The target is a MoaD family protein from Eubacteriales: MIEIRLKTILGIVNLVGGLKEQKVYIEQDARVFDLLEILVLKYGHEFKQKIFDDSMEINRGIAMFINGRNIYALDGLKTKLCLGDEFLIFPPVGGG

The starting binder is a nanobody: QVQLQESGGGLVQAGGSLRLSCAASGRTISSRAMGWFRQAPGKEREFVAAVRGSAGRTYNADSVKGRFTISRDNAKNTVSLQMNSLKPEDTAVYYCAAVGYDEETDKFKEYWGQGTQVTVSS

In silico complex, binder last:
């Protein structure tokens, strides 16, 4: 098992139990999509609807970072997680 | 595509036991995550239990911990939910679900069964 630090901000905090930062334990060799599966299982429908659209694609404006790097500058959802990685979910921020 | 078929629902007295089964078919989900959700009349669907990954890590909602046990048979591509010490509050339609990342389409997918009724009488 490896320990990941999940960080959230703004409207996502309440969807993950009110914690701006929490530890998530996951299999060695896990990828971003594995972490998202765990979060959907733990936090249910409201979290899922914030992150995914009706087609189960990541909602526009959601950004995800590993140690400050946007995952789409890496391998996207297939990006490997390492022990002690910091994973940040950034919600859409509207211009209105 | 993935097809999910539940079985094992029915009427049982409080304190009793029931075992639900879910058979999965298709190319996408056999090694990913499968689980159970339930919906009581007038309430939102809620997570019950799931099993994920090749090592079969399990997750349970707090309301069913110690009473329900999820298991997976990879050879039969099935997931079962053993429900013990049933309470009237467990009465609901139970849905089998498969959720996960589909590497062939590079997208997350979710699939649902049609549901099976569990009724716990006092």
């Amino acid at each position: 098992m490896i320990e990941i630090r999940l960080k959230t901000i703004l409207g996502i905090v309440n969807l993950v139990g009110g914690l701006k930062e929490q530890k998530v334990y996951i299999e060695q060799d896990a990828r971003v999509f594995d972490l998202l599966e765990i979060l959907v299982l733990k936090y249910g429908h409201e979290f899922k609807q914030k992150i995914f659209d009706d087609s189960m694609e990541i909602n526009r404006g959601i950004a995800m970072f590993i140690n400050g790097r946007n995952i789409y500058a890496l391998d996207g959802l297939k990006t490997k997680l390492c022990l002690g990685d910091e994973f940040l979910i950034f919600p859409p921020v509207g211009g209105g | 595509q993935v097809q999910l078929q539940e079985s094992g629902g029915g009427l049982v007295q409080a304190g009793g036991s029931l075992r639900l089964s879910c058979a999965a078919s298709g190319r996408t989900i056999s090694s990913r995550a499968m689980g159970w959700f339930r919906q009581a009349p007038g309430k939102e669907r809620e997570f019950v239990a799931a099993v994920r990954g090749s090592a079969g890590r399990t997750y349970n909602a707090d309301s069913v911990k110690g009473r329900f046990t999820i298991s997976r048979d990879n050879a039969k591509n099935t997931v079962s939910l053993q429900m013990n010490s049933l309470k009237p509050e467990d009465t609901a339609v139970y849905y089998c679900a498969a959720v996960g990342y589909d590497e062939e389409t590079d997208k997350f997918k979710e699939y649902w069964g049609q549901g099976t009724q569990v009724t716990v009488s006092s």

The target's site includes helical residues from Phe33 to Lys48, strand residues Tyr25 and Ile26, and loop residues such as Glu27, Phe52, Met56 and Leu77. Numbering runs sequentially along each chain, not by an antibody scheme. All structures and binding outcomes here are computed, not measured. Each variant is compared with the parent, the best design so far.

## Position 108

Problem: Would changing the binder's phenylalanine 108 to glycine be an upgrade?

Solution: No, a predicted downgrade. This CDR3 ring rests against target Phe33, Leu36, Glu37, Phe52, Met56 and Leu77. With glycine, no reliable pose emerges, suggesting that this largely hydrophobic patch needs filling.

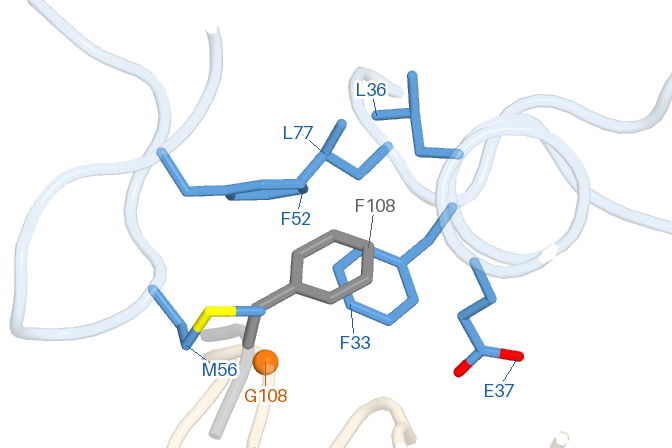
Phenylalanine 108 to glycine near target Phe33, Leu36 and Phe52, with the old side chain gray, the new orange and target residues blue. The close-ups each come from a single predicted structure, whose polar contacts are dashed; some don't hold up in repeat predictions, and the text doesn't count them.

## Position 57

Problem: Should the arginine 57 to valine variant bind worse than the parent?

Solution: No, it is predicted to bind better. In CDR2, arginine touches only target Met1, while valine reaches both Met1 and Glu27. The compact side chain may settle more easily here. This variant becomes the parent.

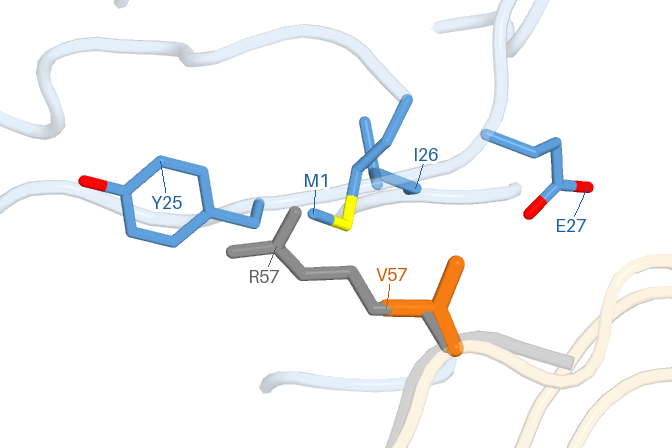
Arginine 57 to valine near target Met1 and Glu27, with the old binder laid onto the new pose.

## Positions 32 and 99

Problem: What do arginine 32 to histidine and valine 99 to asparagine do to affinity?

Solution: They lower predicted affinity sharply, leaving no dependable pose. In the parent, CDR1's Arg32 forms a salt bridge with target Glu37, and CDR3's Val99 touches Glu37, Val40 and Leu41. Losing the charge or adding a polar group beside hydrophobic residues could be responsible.

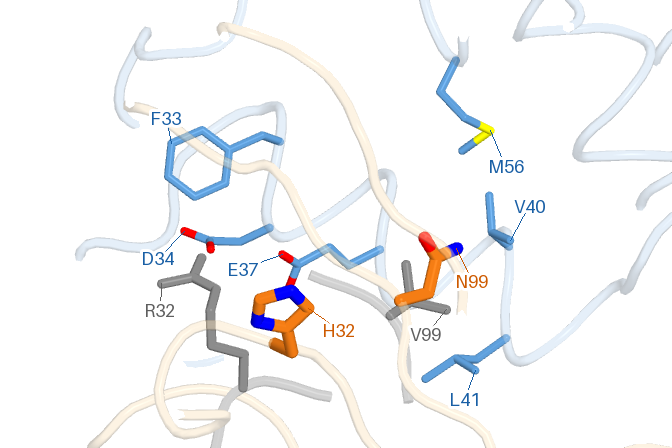
Arginine 32 to histidine and valine 99 to asparagine near target Glu37, Val40 and Leu41.

## Positions 52 and 54

Problem: Suppose arginine 52 goes to serine and serine 54 to arginine. Is that an upgrade?

Solution: Yes, a predicted upgrade. Arg52 gives up salt bridges to target Glu27, Asp34 and Glu37, but Ser52 hydrogen-bonds to Glu27. Position 54, previously without steady contact, now bridges to Glu27 and Asp34. Moving CDR2's positive charge may suit this acidic patch, and both substitutions carry forward.

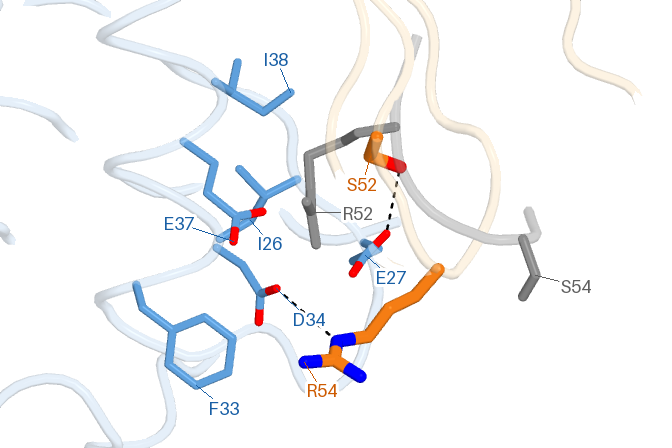
Arginine 52 to serine and serine 54 to arginine near target Glu27, Asp34 and Glu37.

## Positions 29 and 99

Problem: Should isoleucine 29 to leucine with valine 99 to phenylalanine bind worse than the parent?

Solution: Yes, worse in the prediction. Neither CDR1 residue at 29 makes steady contact. Phe99 keeps valine's contacts with target Glu37 and Leu41 and adds Val40, Lys48, Phe52 and Met56, so the contacts do not explain the decline.

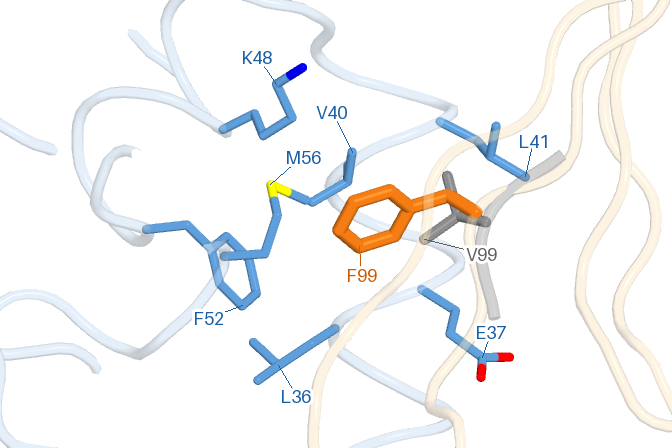
Valine 99 to phenylalanine near target Val40, Leu41, Phe52 and Met56.

## Positions 50 and 54

Problem: What do alanine 50 to leucine and arginine 54 to glutamine do to affinity?

Solution: Predicted affinity holds about steady, and the parent stays. In CDR2, Leu50 extends alanine's contact with target Leu41 to Ile38 and Lys42. Gln54 loses both salt bridges and only grazes Glu27. Added packing may offset the lost charge pairing.

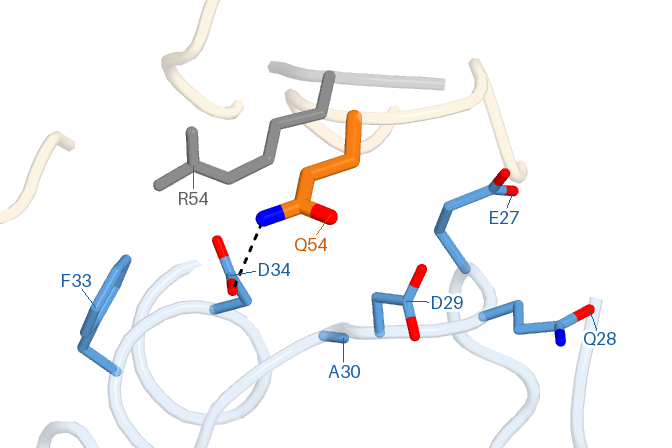
Arginine 54 to glutamine near target Glu27 and Asp34.

## Positions 32 and 99 again

Problem: Would arginine 32 to histidine with valine 99 to phenylalanine be an upgrade?

Solution: No, a computed downgrade. Arg32 has no steady contact in this parent, and histidine merely brushes target Glu37. Phe99 again reaches target Phe52 and Met56, but the binder's Arg54 lies near the like-charged target Arg31, a possible cost.

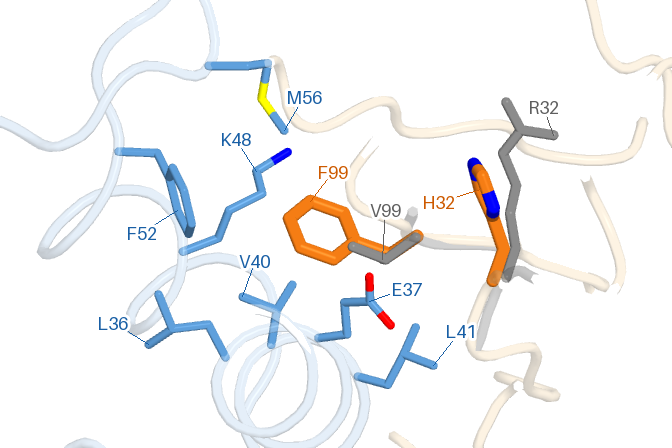
Valine 99 to phenylalanine, made with arginine 32 to histidine, near target Glu37, Phe52 and Met56.

## Positions 99 and 100

Problem: Should valine 99 to phenylalanine with glycine 100 to phenylalanine bind worse than the parent?

Solution: No, it is predicted to bind far better. Phe99 spreads beyond target Glu37 and Leu41 to Val40, Lys48, Phe52 and Met56, while Phe100 lies against Glu37, which glycine hardly reaches. Since Phe99 loses with other partners, the benefit may depend on this pairing. Both substitutions enter the parent.

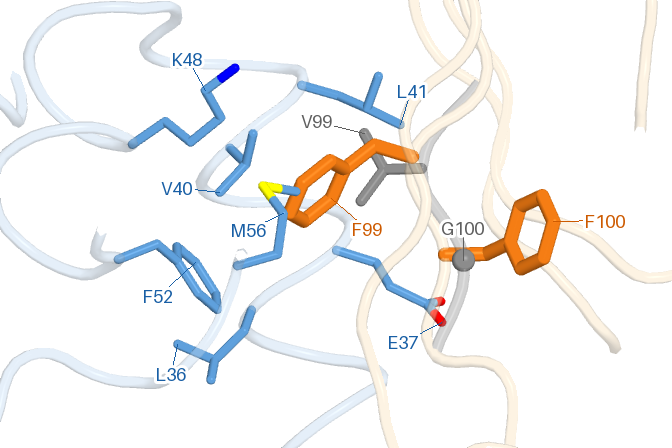
Valine 99 and glycine 100 to phenylalanine near target Glu37, Leu41 and Phe52.

## Position 99

Problem: What does phenylalanine 99 to leucine do to affinity?

Solution: It greatly lowers predicted affinity. Leucine keeps target Glu37 and Val40 but loses Leu41, Lys48, Phe52 and Met56, and the binder's Arg54 loses its bridge to target Asp34. In this parent, a smaller hydrophobic side chain seems unable to replace the ring.

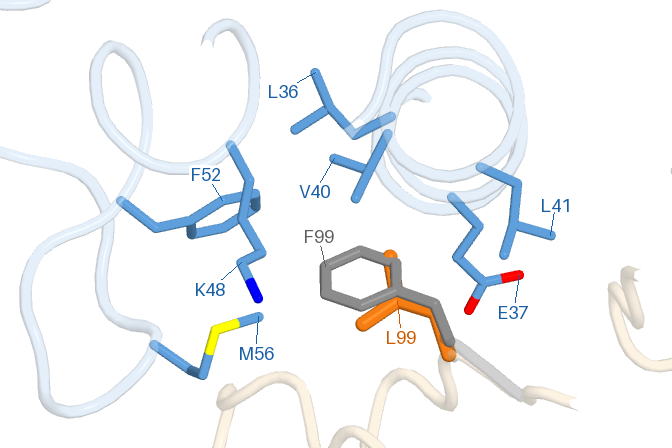
Phenylalanine 99 to leucine near target Val40, Phe52 and Met56.

## Position 100

Problem: Suppose phenylalanine 100 goes to aspartate. Is that an upgrade?

Solution: No, a large predicted downgrade. A ring resting on target Glu37 gives way to a negative charge beside that acidic residue. Repulsion and lost packing probably both contribute.

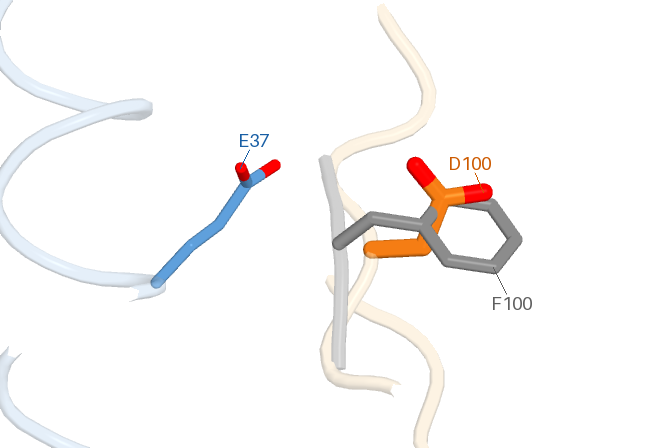
Phenylalanine 100 to aspartate beside target Glu37.

## Positions 54 and 99

Problem: Should arginine 54 to phenylalanine with phenylalanine 99 to valine bind worse than the parent?

Solution: Yes, far worse in the model. Phe54 cannot keep arginine's salt bridges to target Glu27 and Asp34 or its hydrogen bond to the Asp29 backbone. Val99 falls short of target Lys48, Phe52 and Met56. Either loss could matter.

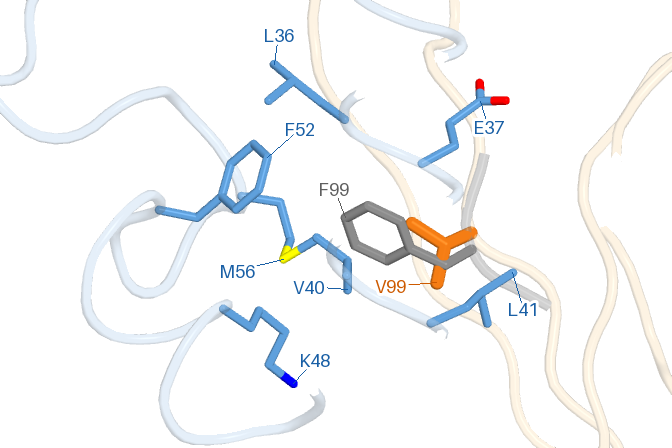
Phenylalanine 99 to valine near target Lys48, Phe52 and Met56.

## Positions 52 and 100

Problem: What do serine 52 to leucine and phenylalanine 100 to valine do to affinity?

Solution: Predicted affinity drops steeply, and no trustworthy pose remains. Leucine lacks the hydroxyl that serine offers target Glu27, and valine has less surface than phenylalanine to lay against Glu37. Their effects cannot be separated.

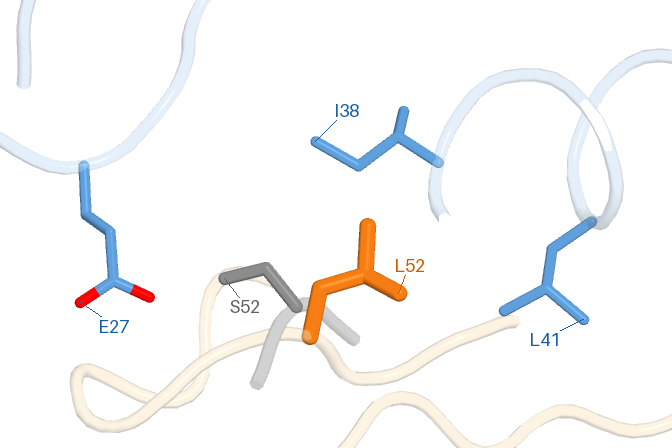
Serine 52 to leucine near target Glu27, Ile38 and Leu41.

## Positions 33 and 99

Problem: Would alanine 33 to lysine with phenylalanine 99 to tyrosine be an upgrade?

Solution: No, a large predicted downgrade, with the pose uncertain. The binder's Ala33, in CDR1, sits against target Glu37, where lysine may be too long despite its complementary charge. Alternatively, tyrosine's hydroxyl may fit poorly among Phe99's largely hydrophobic neighbors.

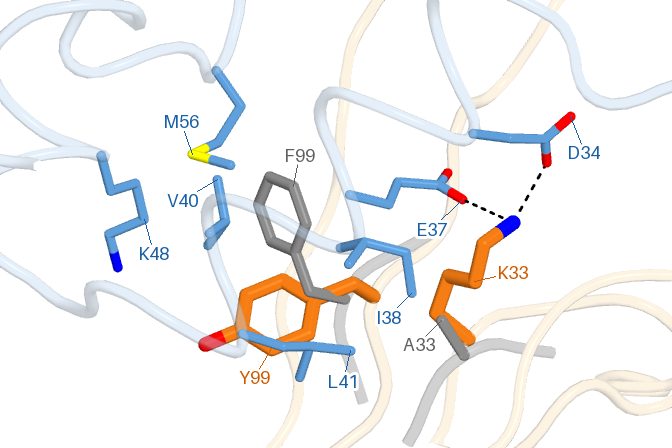
Alanine 33 to lysine and phenylalanine 99 to tyrosine near target Glu37, Val40 and Met56.

## Positions 59 and 99

Problem: Should tyrosine 59 to glutamate with phenylalanine 99 to leucine bind worse than the parent?

Solution: Yes, it is expected to bind far worse. In CDR2, position 59 trades contact with target Ile38 and a hydrogen bond to the Tyr25 backbone for a salt bridge to Lys42. Leu99 reaches only target Glu37 and Val40. Because leucine is already costly alone, glutamate's effect is unclear.

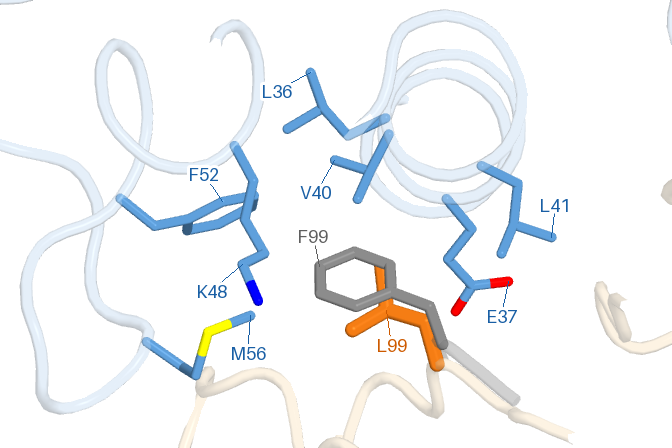
Phenylalanine 99 to leucine near target Glu37, Val40 and Phe52.

## Positions 55 and 99

Problem: What do alanine 55 to asparagine and phenylalanine 99 to leucine do to affinity?

Solution: They lower computed affinity substantially. CDR2's Asn55 keeps alanine's contacts with target Glu27 and adds a hydrogen bond to the Gln28 backbone. That apparently cannot compensate for Leu99 missing target Lys48, Phe52 and Met56.

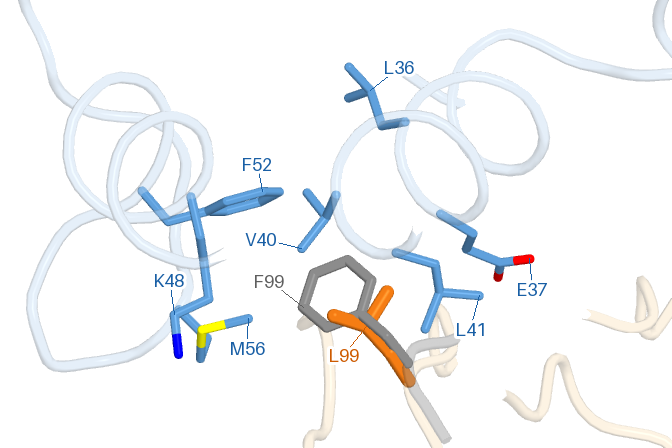
Phenylalanine 99 to leucine near target Leu41, Lys48 and Met56.

## Position 101

Problem: Suppose tyrosine 101 goes to isoleucine. Is that an upgrade?

Solution: No, a large predicted downgrade. This CDR3 position keeps target Phe33 and its backbone hydrogen bond to Glu37, but exchanges Leu77 and Lys78 for Leu36, Glu37 and Phe52. The binder's Phe99 also loses target Glu37 and Lys48, so the branched side chain may disturb the loop's seating.

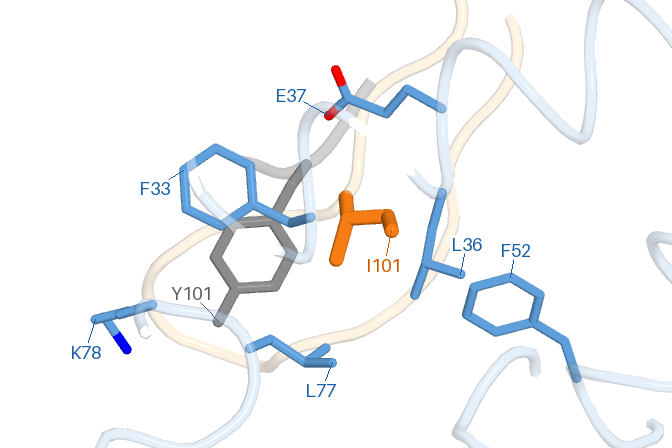
Tyrosine 101 to isoleucine near target Phe33, Leu77 and Lys78.

## The resulting design

The best design carries Ser52, Arg54, Val57, Phe99 and Phe100. It is predicted to bind far better than the start, with moderate confidence in the interface.

Its sequence is: QVQLQESGGGLVQAGGSLRLSCAASGRTISSRAMGWFRQAPGKEREFVAAVSGRAGVTYNADSVKGRFTISRDNAKNTVSLQMNSLKPEDTAVYYCAAFFYDEETDKFKEYWGQGTQVTVSS

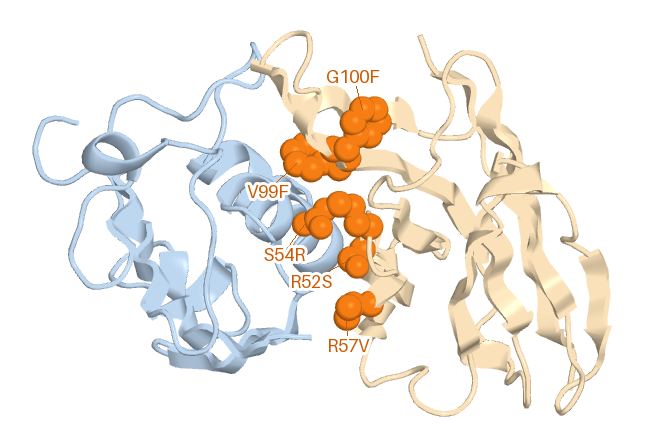
The whole final complex, with the target pale blue, the binder pale orange and side chains that differ from the start as orange spheres.

The predictions favor an aromatic CDR3. Binder Phe99 and Phe108 cover the hydrophobic surface around target Phe52 and Met56, Phe100 rests on Glu37, and Tyr101 reaches Phe33, Leu77 and Lys78. Phe99 is favored only alongside Phe100 among the combinations tried.

In CDR2, the predictions favor compact valine at 57, and serine at 52 paired with arginine at 54 facing target Glu27 and Asp34, although Gln54 with Leu50 does about as well. They disfavor smaller side chains at 99, 101 or 108, and a negative charge at 100 beside target Glu37.